# Editing a minibinder against a group II intron maturase-specific domain

Target, a group II intron maturase-specific domain-containing protein from Pontiella sulfatireligans: MASEGVKGRVPVKLGLLHNVVIQGLAPFSGWLNYFRVGLSKKLIQELNRWIIRRLRVFLWKQWKLPRTKVRNLKGLGISHNDALKLGNTRKGPWAVSDYMLMNFALPAQWFVKNHGLIRLR

Starting binder, 67 residues: HDEEEEPSEEEVEELIELIKEVVREAFPGYSPERKKEIFDKYVKIIRKLNKKEVRRHIAFLKILLAQ

The predicted pose of the binder on its target:
Amino acid sequence: MASEGVKGRVPVKLGLLHNVVIQGLAPFSGWLNYFRVGLSKKLIQELNRWIIRRLRVFLWKQWKLPRTKVRNLKGLGISHNDALKLGNTRKGPWAVSDYMLMNFALPAQWFVKNHGLIRLR
Amino acid sequence: HDEEEEPSEEEVEELIELIKEVVREAFPGYSPERKKEIFDKYVKIIRKLNKKEVRRHIAFLKILLAQ
Repeated sequence: MASEGVKGRVPVKLGLLHNVVIQGLAPFSGWLNYFRVGLSKKLIQELNRWIIRRLRVFLWKQWKLPRTKVRNLKGLGISHNDALKLGNTRKGPWAVSDYMLMNFALPAQWFVKNHGLIRLR
Repeated sequence: HDEEEEPSEEEVEELIELIKEVVREAFPGYSPERKKEIFDKYVKIIRKLNKKEVRRHIAFLKILLAQ
């Protein structure tokens, strides 16, 4: 299922990620809030950041080929030259997931709006 | 109903093992004592989950932890 109606968006393969995000997080909203009772705000924020980075890793690996990565990065608003540099990186997916360009291309809000991510609070 | 059913012992143990990995990966700079505290709190929460919630959380963590 492709996202529609957002300027500059490029459809990414949504099937598996959509199922994971929707099925794993949306029904747990009350229970995820319960997790916060046992953890500090700092730890919750760190866990949220880790979750976002892992989701970026998941997409990065799903895209596989540099040309696919470049195309998707450009569709997420990254310039052509930056997308070429990033899409052809030899760095591993975990390192890439924390790059400033990835924070811009795949912010937490993108997952919230497009895949139903519920951030732990 | 699945919402009222208790998770099996095997499902809980699988989830606990996944939580160990999450704590290790999400909080790498923390002392062993801090990690154990986080782990214990997380486990206390998941022990309140029904079978459906446990199964969904297992699936979610497996995707997050995949290499």

The site is largely helical and rich in aliphatic and aromatic side chains. At the start, binder helix 1 rests on target W50, and the following loop covers target L43, E46 and L47. Binder helix 2 lies along target Y34, F35, G38 and L39, while helix 3 runs from target P27 and F28 to R54 and F58.

All structures and binding effects here are computed rather than measured. Each variant edits the running best, initially the starting binder.

## 1. A26->L + E53->Q

Binder A26, in helix 1, sits against target W50, and E53, in helix 3, grazes target F28. A26->L + E53->Q, applied to this binder, yields a much looser predicted binder.

No reliable pose emerges. Leucine may need more room than the space beside the tryptophan allows, though the two edits are not separated here. Both are dropped.

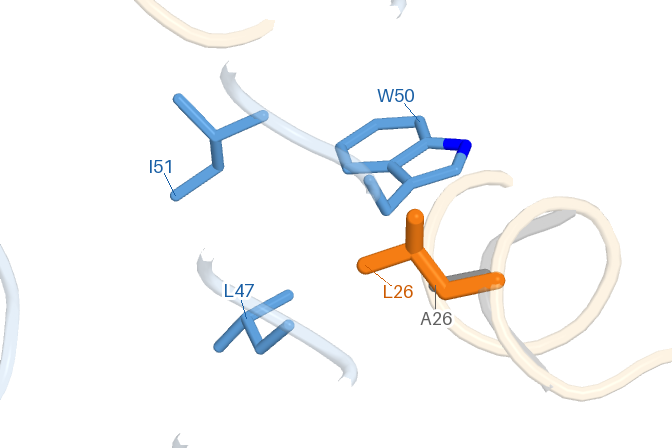
A26->L laid onto the earlier pose near target L47, W50 and I51, with the old side chain gray, the new one orange and target residues blue. Each close-up shows one of several predicted models, with close polar atoms joined by dashes; the text counts only contacts that most of the models share.

## 2. Y30->R + H57->F

Binder Y30, in the first loop, lies on target L43 and E46 and hydrogen-bonds to E46. H57, in helix 3, only brushes target F28. With Y30->R + H57->F, the binder is expected to bind less tightly.

R30 keeps the contact with target L43 and forms a salt bridge with E46, but brings its positive charge close to target K42. F57 meets target W31, while binder L64 loses target I51. Repulsion may offset the salt bridge, but either edit could be responsible. Neither is kept.

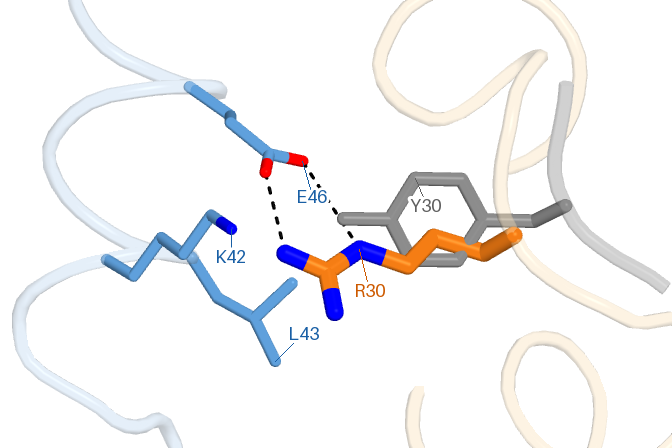
Y30->R with target K42, L43 and E46.

## 3. E25->M + L64->W

Binder E25, in helix 1, rests on target W50. L64, in helix 3, nestles among target W50, I51, R54 and L55, and its backbone hydrogen-bonds to R54. Carrying E25->M + L64->W, the binder forms a predicted interaction far weaker than that of the running best.

The complex has no dependable pose. A rigid indole plausibly overfills a pocket that suits leucine, although methionine may contribute. Both edits are discarded.

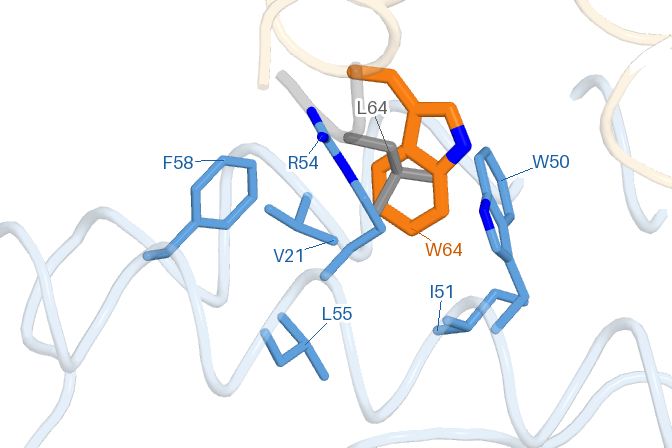
L64->W with target V21, W50, I51, R54, L55 and F58.

## 4. E25->Q + E53->Q

Two binder glutamates become amides: E25, against target W50, and E53, at the edge of target F28. The E25->Q + E53->Q variant's predicted binding outperforms the running best.

Q25 stays on target W50, Q53 settles on target P27, and binder R56 reaches target Q23. Neutral amides of nearly the same shape may be cheaper to bury against nonpolar rings. The credit belongs to the pair, and both edits carry forward. Since Q53 is tolerated here, suspicion in variant 1 falls on A26->L.

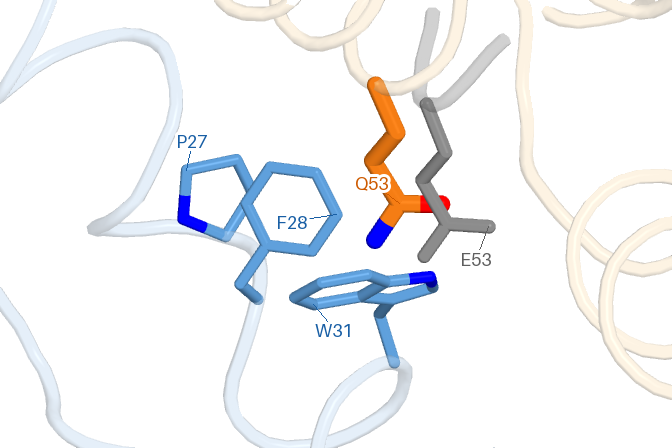
E53->Q with target P27, F28 and W31.

## 5. H57->F

In the running best, binder H57 lies against target F28 and W31. H57->F, applied alone, yields a much looser predicted binder.

F57 contacts target W31 and F35. Binder helix 2 gains contacts, but F27 loses target L47 and R56 loses target Q23. The larger, nonpolar ring may nudge the binder out of its seat, and it cannot hydrogen-bond as histidine can. H57 stays.

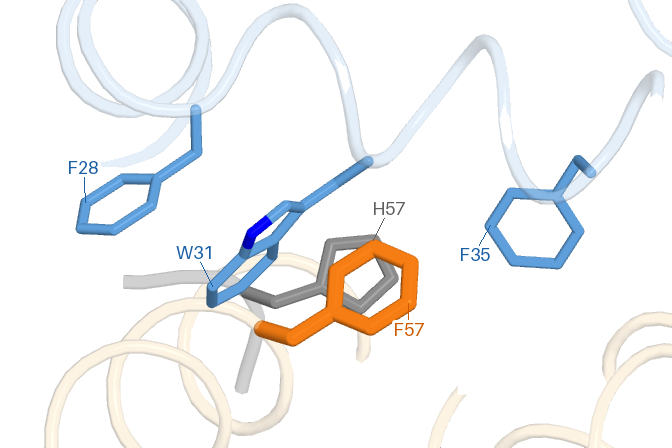
H57->F with target F28, W31 and F35.

## 6. A26->R + I45->L

Binder A26 faces target W50, and I45, in helix 2, touches target W31, Y34 and F35. With A26->R + I45->L, the binder is expected to bind far less tightly.

No credible pose is found. Arginine can stack on tryptophan, but crowding at position 26 again seems likely. The effect of leucine at 45 remains unknown, and neither edit is retained.

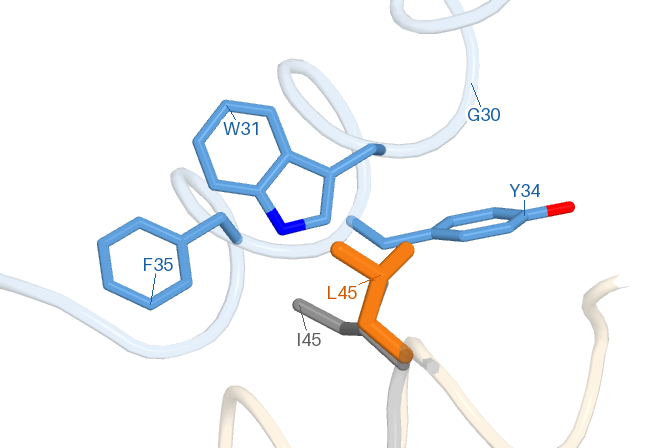
I45->L laid onto the earlier pose, with target G30, W31, Y34 and F35.

## 7. A26->M

Binder A26, against target W50, now changes by itself. Carrying A26->M, the binder forms a predicted interaction much weaker than that of the running best.

Again the pose is unresolved. Even a flexible hydrophobic chain is not accommodated, which suggests that helix 1 approaches the target too closely for much more than a methyl group. Alanine stays.

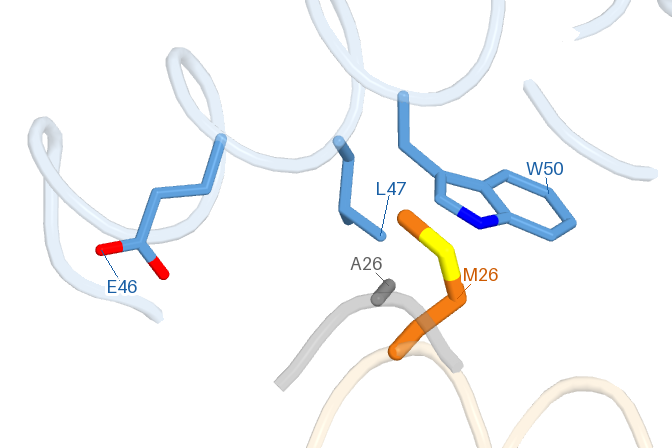
A26->M with target E46, L47 and W50.

## 8. Y42->I + L64->P

Binder Y42, in helix 2, touches target W31, and L64 fills the pocket of target W50, I51, R54 and L55. The Y42->I + L64->P variant's predicted binding falls far below the running best.

The pose shifts. I42 meets target L39, while P64 only skims target V57 and K61, giving up the pocket and the hydrogen bond to R54. Proline lacks a backbone NH and probably distorts the end of helix 3, though the edit at 42 may add to the loss. Both are dropped.

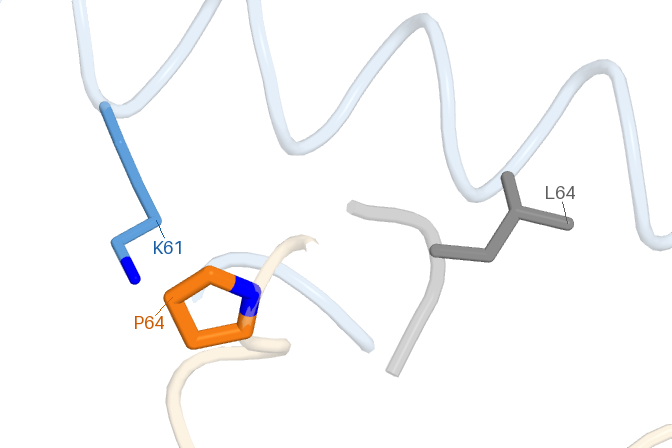
L64->P near target K61, with the old binder laid onto the new pose.

## 9. L49->M

Binder L49, in the loop between helices 2 and 3, makes no consistent target contact. L49->M, applied to this binder, yields a tighter predicted binder.

M49 reaches target F28 and W31, and binder I45 gains target F28 and L32. Methionine's longer, unbranched chain probably spans a gap that leucine cannot, and its polarizable sulfur suits aromatic neighbors. The edit carries forward.

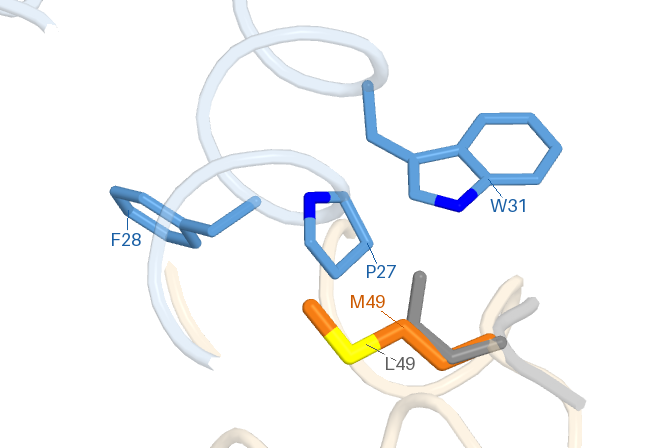
L49->M with target P27, F28 and W31.

## 10. R34->K + I63->L

Binder R34, in helix 2, grazes target L43, and I63, in helix 3, rests on target F58. With R34->K + I63->L, the binder is expected to bind more tightly.

K34 remains peripheral, while L63 contacts target L17 and V20 as well as F58. Leucine branches farther from the backbone and favors helices, so it may fit this hydrophobic patch better. The contacts point to position 63, but the edits are tested together, and both carry forward.

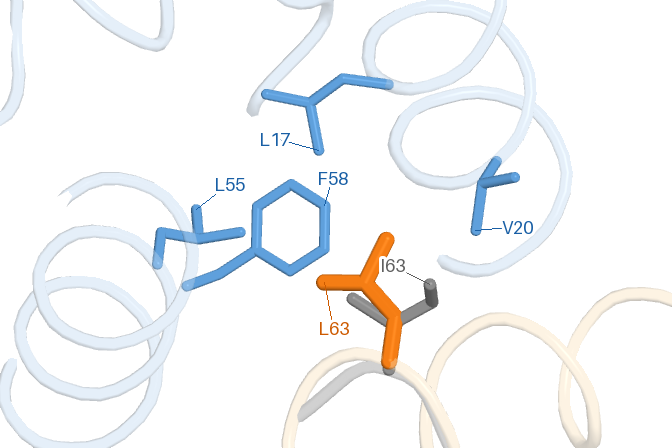
I63->L with target L17, V20, L55 and F58.

## 11. K41->L + H57->N

Binder K41, in helix 2, lies over target G38 and L39 and hydrogen-bonds to the G38 backbone. H57 now touches target F28 and hydrogen-bonds to the target G24 backbone. Carrying K41->L + H57->N, the binder forms a predicted interaction far weaker than that of the running best.

Both hydrogen bonds disappear, and the new side chains make only glancing contacts. Leucine has no side-chain donor, and asparagine may be too short to replace histidine. Neither edit is kept.

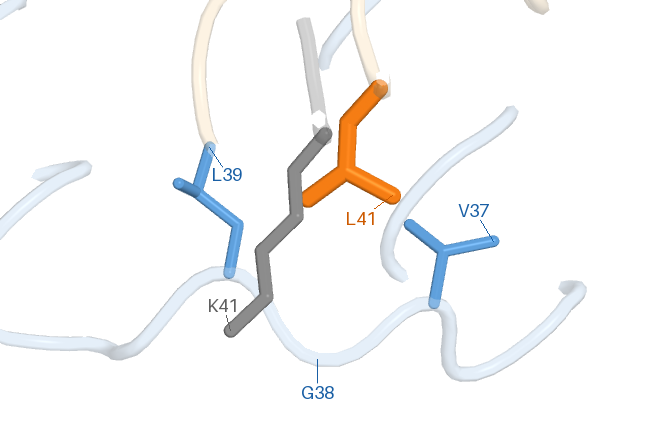
K41->L with target V37, G38 and L39.

## 12. A26->V + Y42->F

Binder A26 sits on target W50, and Y42 now rests on target F28. The A26->V + Y42->F variant's predicted binding underperforms the running best by a wide margin.

V26 touches target E46, L47 and W50, but neighboring binder F27 loses L47. F42 moves to target W31 and F35, and binder I45 leaves target F28 and W31. Valine may act as a wedge despite its added contacts, though loss of the tyrosine hydroxyl could also matter. Both edits are discarded.

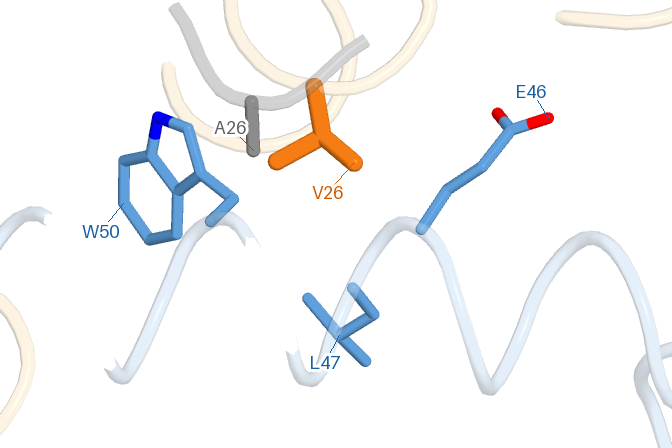
A26->V with target E46, L47 and W50.

## 13. K41->R + L63->P

Binder K41 covers target G38 and L39, and L63 covers target L17, V20 and F58. K41->R + L63->P, applied to this binder, yields a much looser predicted binder.

R41 keeps the hydrogen bond to the target G38 backbone but not the packing. P63 touches target L17 and V21, leaving V20 and F58, and binder M49 loses target P27 and F28. Proline within helix 3 is a likely cause, though not an isolated one. Both edits are dropped.

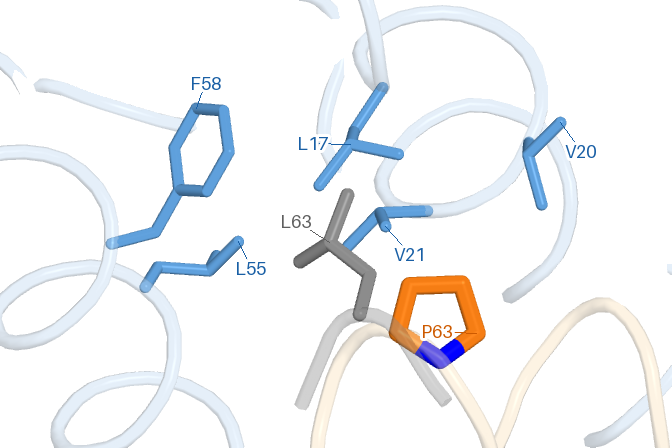
L63->P with target L17, V20, V21, L55 and F58.

## 14. K41->R + F60->Y

Binder K41 bonds to the target G38 backbone, and F60, in helix 3, lies on target V20, V21, G24 and L25. With K41->R + F60->Y, the binder is expected to bind much less tightly.

R41 touches target G38 without the hydrogen bond. Y60 keeps the same neighbors, but binder M49 and Q53 lose target P27, and R56 loses target Q23. A hydroxyl in this nonpolar patch may be costly, as may the altered contact at 41. Neither edit is retained.

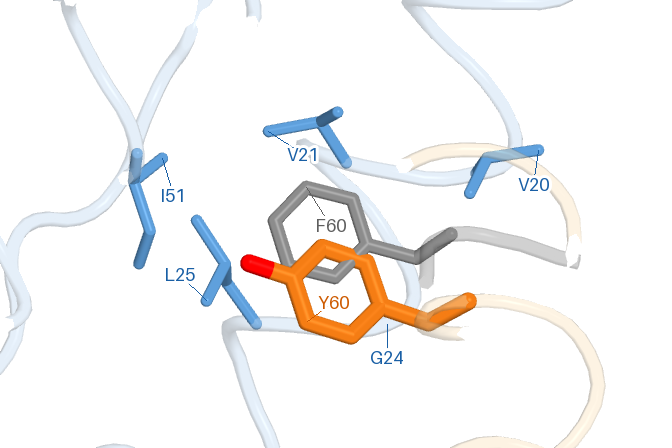
F60->Y with target V20, V21, G24, L25 and I51.

## 15. M49->L + L63->I

Two binder positions revert: M49, now on target P27 and F28, and L63, on target L17, V20 and F58. Carrying M49->L + L63->I, the binder forms a predicted interaction weaker than that of the running best.

L49 barely reaches target P27, and I63 keeps target V20 and F58 but loses L17. This fits the idea that reach matters at both positions, without apportioning the loss. M49 and L63 stay.

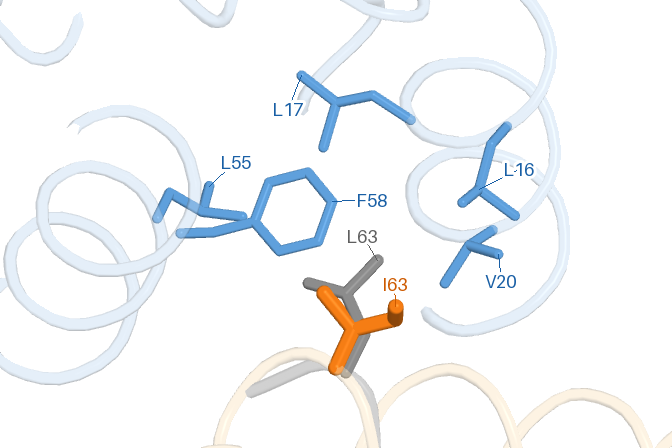
L63->I with target L16, L17, V20, L55 and F58.

## 16. Q25->I + Y30->L

Binder Q25 rests on target W50, while Y30 covers target L43 and hydrogen-bonds to E46. The Q25->I + Y30->L variant's predicted binding is far poorer than that of the running best.

There is no trustworthy pose to inspect. Leucine cannot supply tyrosine's hydrogen bond, and beta-branched isoleucine may fit poorly beside the tryptophan. Both edits are discarded.

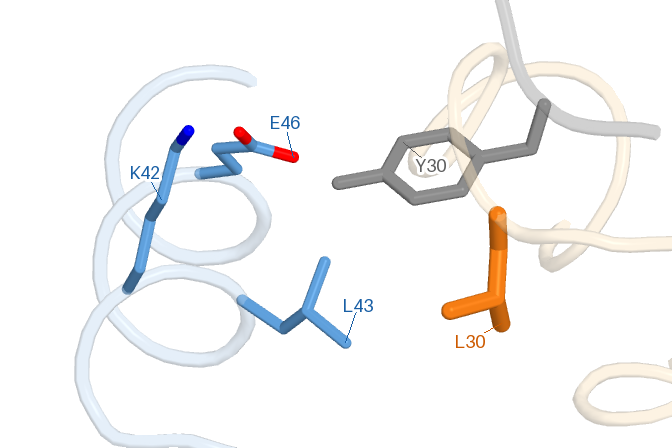
Y30->L with target K42, L43 and E46.

## 17. F60->Y

Binder F60, on target V20, V21, G24 and L25, now changes by itself. F60->Y, applied to this binder, yields a much looser predicted binder.

Y60 keeps target V20 and G24 but exchanges V21 and L25 for F28. Binder Y42 and I45 both lose target F28. The hydroxyl alone is enough for a large predicted loss, probably because this snug, nonpolar surface accommodates it poorly. That could also account for variant 14. F60 stays.

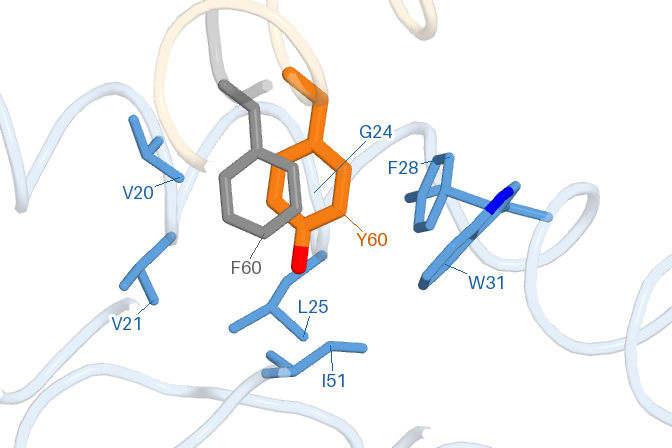
F60->Y with target V20, V21, G24, L25, F28, W31 and I51.

## The overall best design

Variant 10 is the overall best, carrying E25->Q + R34->K + L49->M + E53->Q + I63->L. Its modelled interface is confident, and its predicted binding is far better than that of the starting binder.

Its sequence: HDEEEEPSEEEVEELIELIKEVVRQAFPGYSPEKKKEIFDKYVKIIRKMNKKQVRRHIAFLKLLLAQ

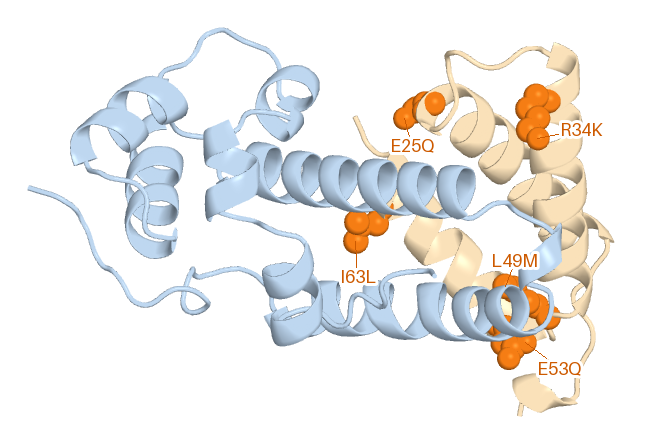
The whole final complex, with the target pale blue, the binder pale orange and side chains that differ from the start as orange spheres.

## What this target wants

The predictions favor closely fitted hydrophobic side chains in binder helix 3: F60 on target V20, V21, G24 and L25, L63 on target L17, V20 and F58, and L64 among target W50, I51, R54 and L55. Around target W50 they favor a small residue at binder 26, since every enlargement tried, alone or paired, fares much worse. Near target P27 and F28 they favor methionine's reach at binder 49, with I45 covering target F28, W31 and L32. Neutral glutamines at binder 25 and 53 are favored as a pair.

The preferred design also keeps side-chain hydrogen bonds from binder Y30 to target E46, K41 to the target G38 backbone, and H57 to the target G24 backbone.

The clearest edits to avoid, each tested alone, are A26->M, H57->F and F60->Y. Paired edits also argue against proline at binder 63 or 64, tryptophan at 64, and a positive charge at 30 beside target K42. Throughout, the predictions favor filling existing gaps while leaving neighboring contacts in place.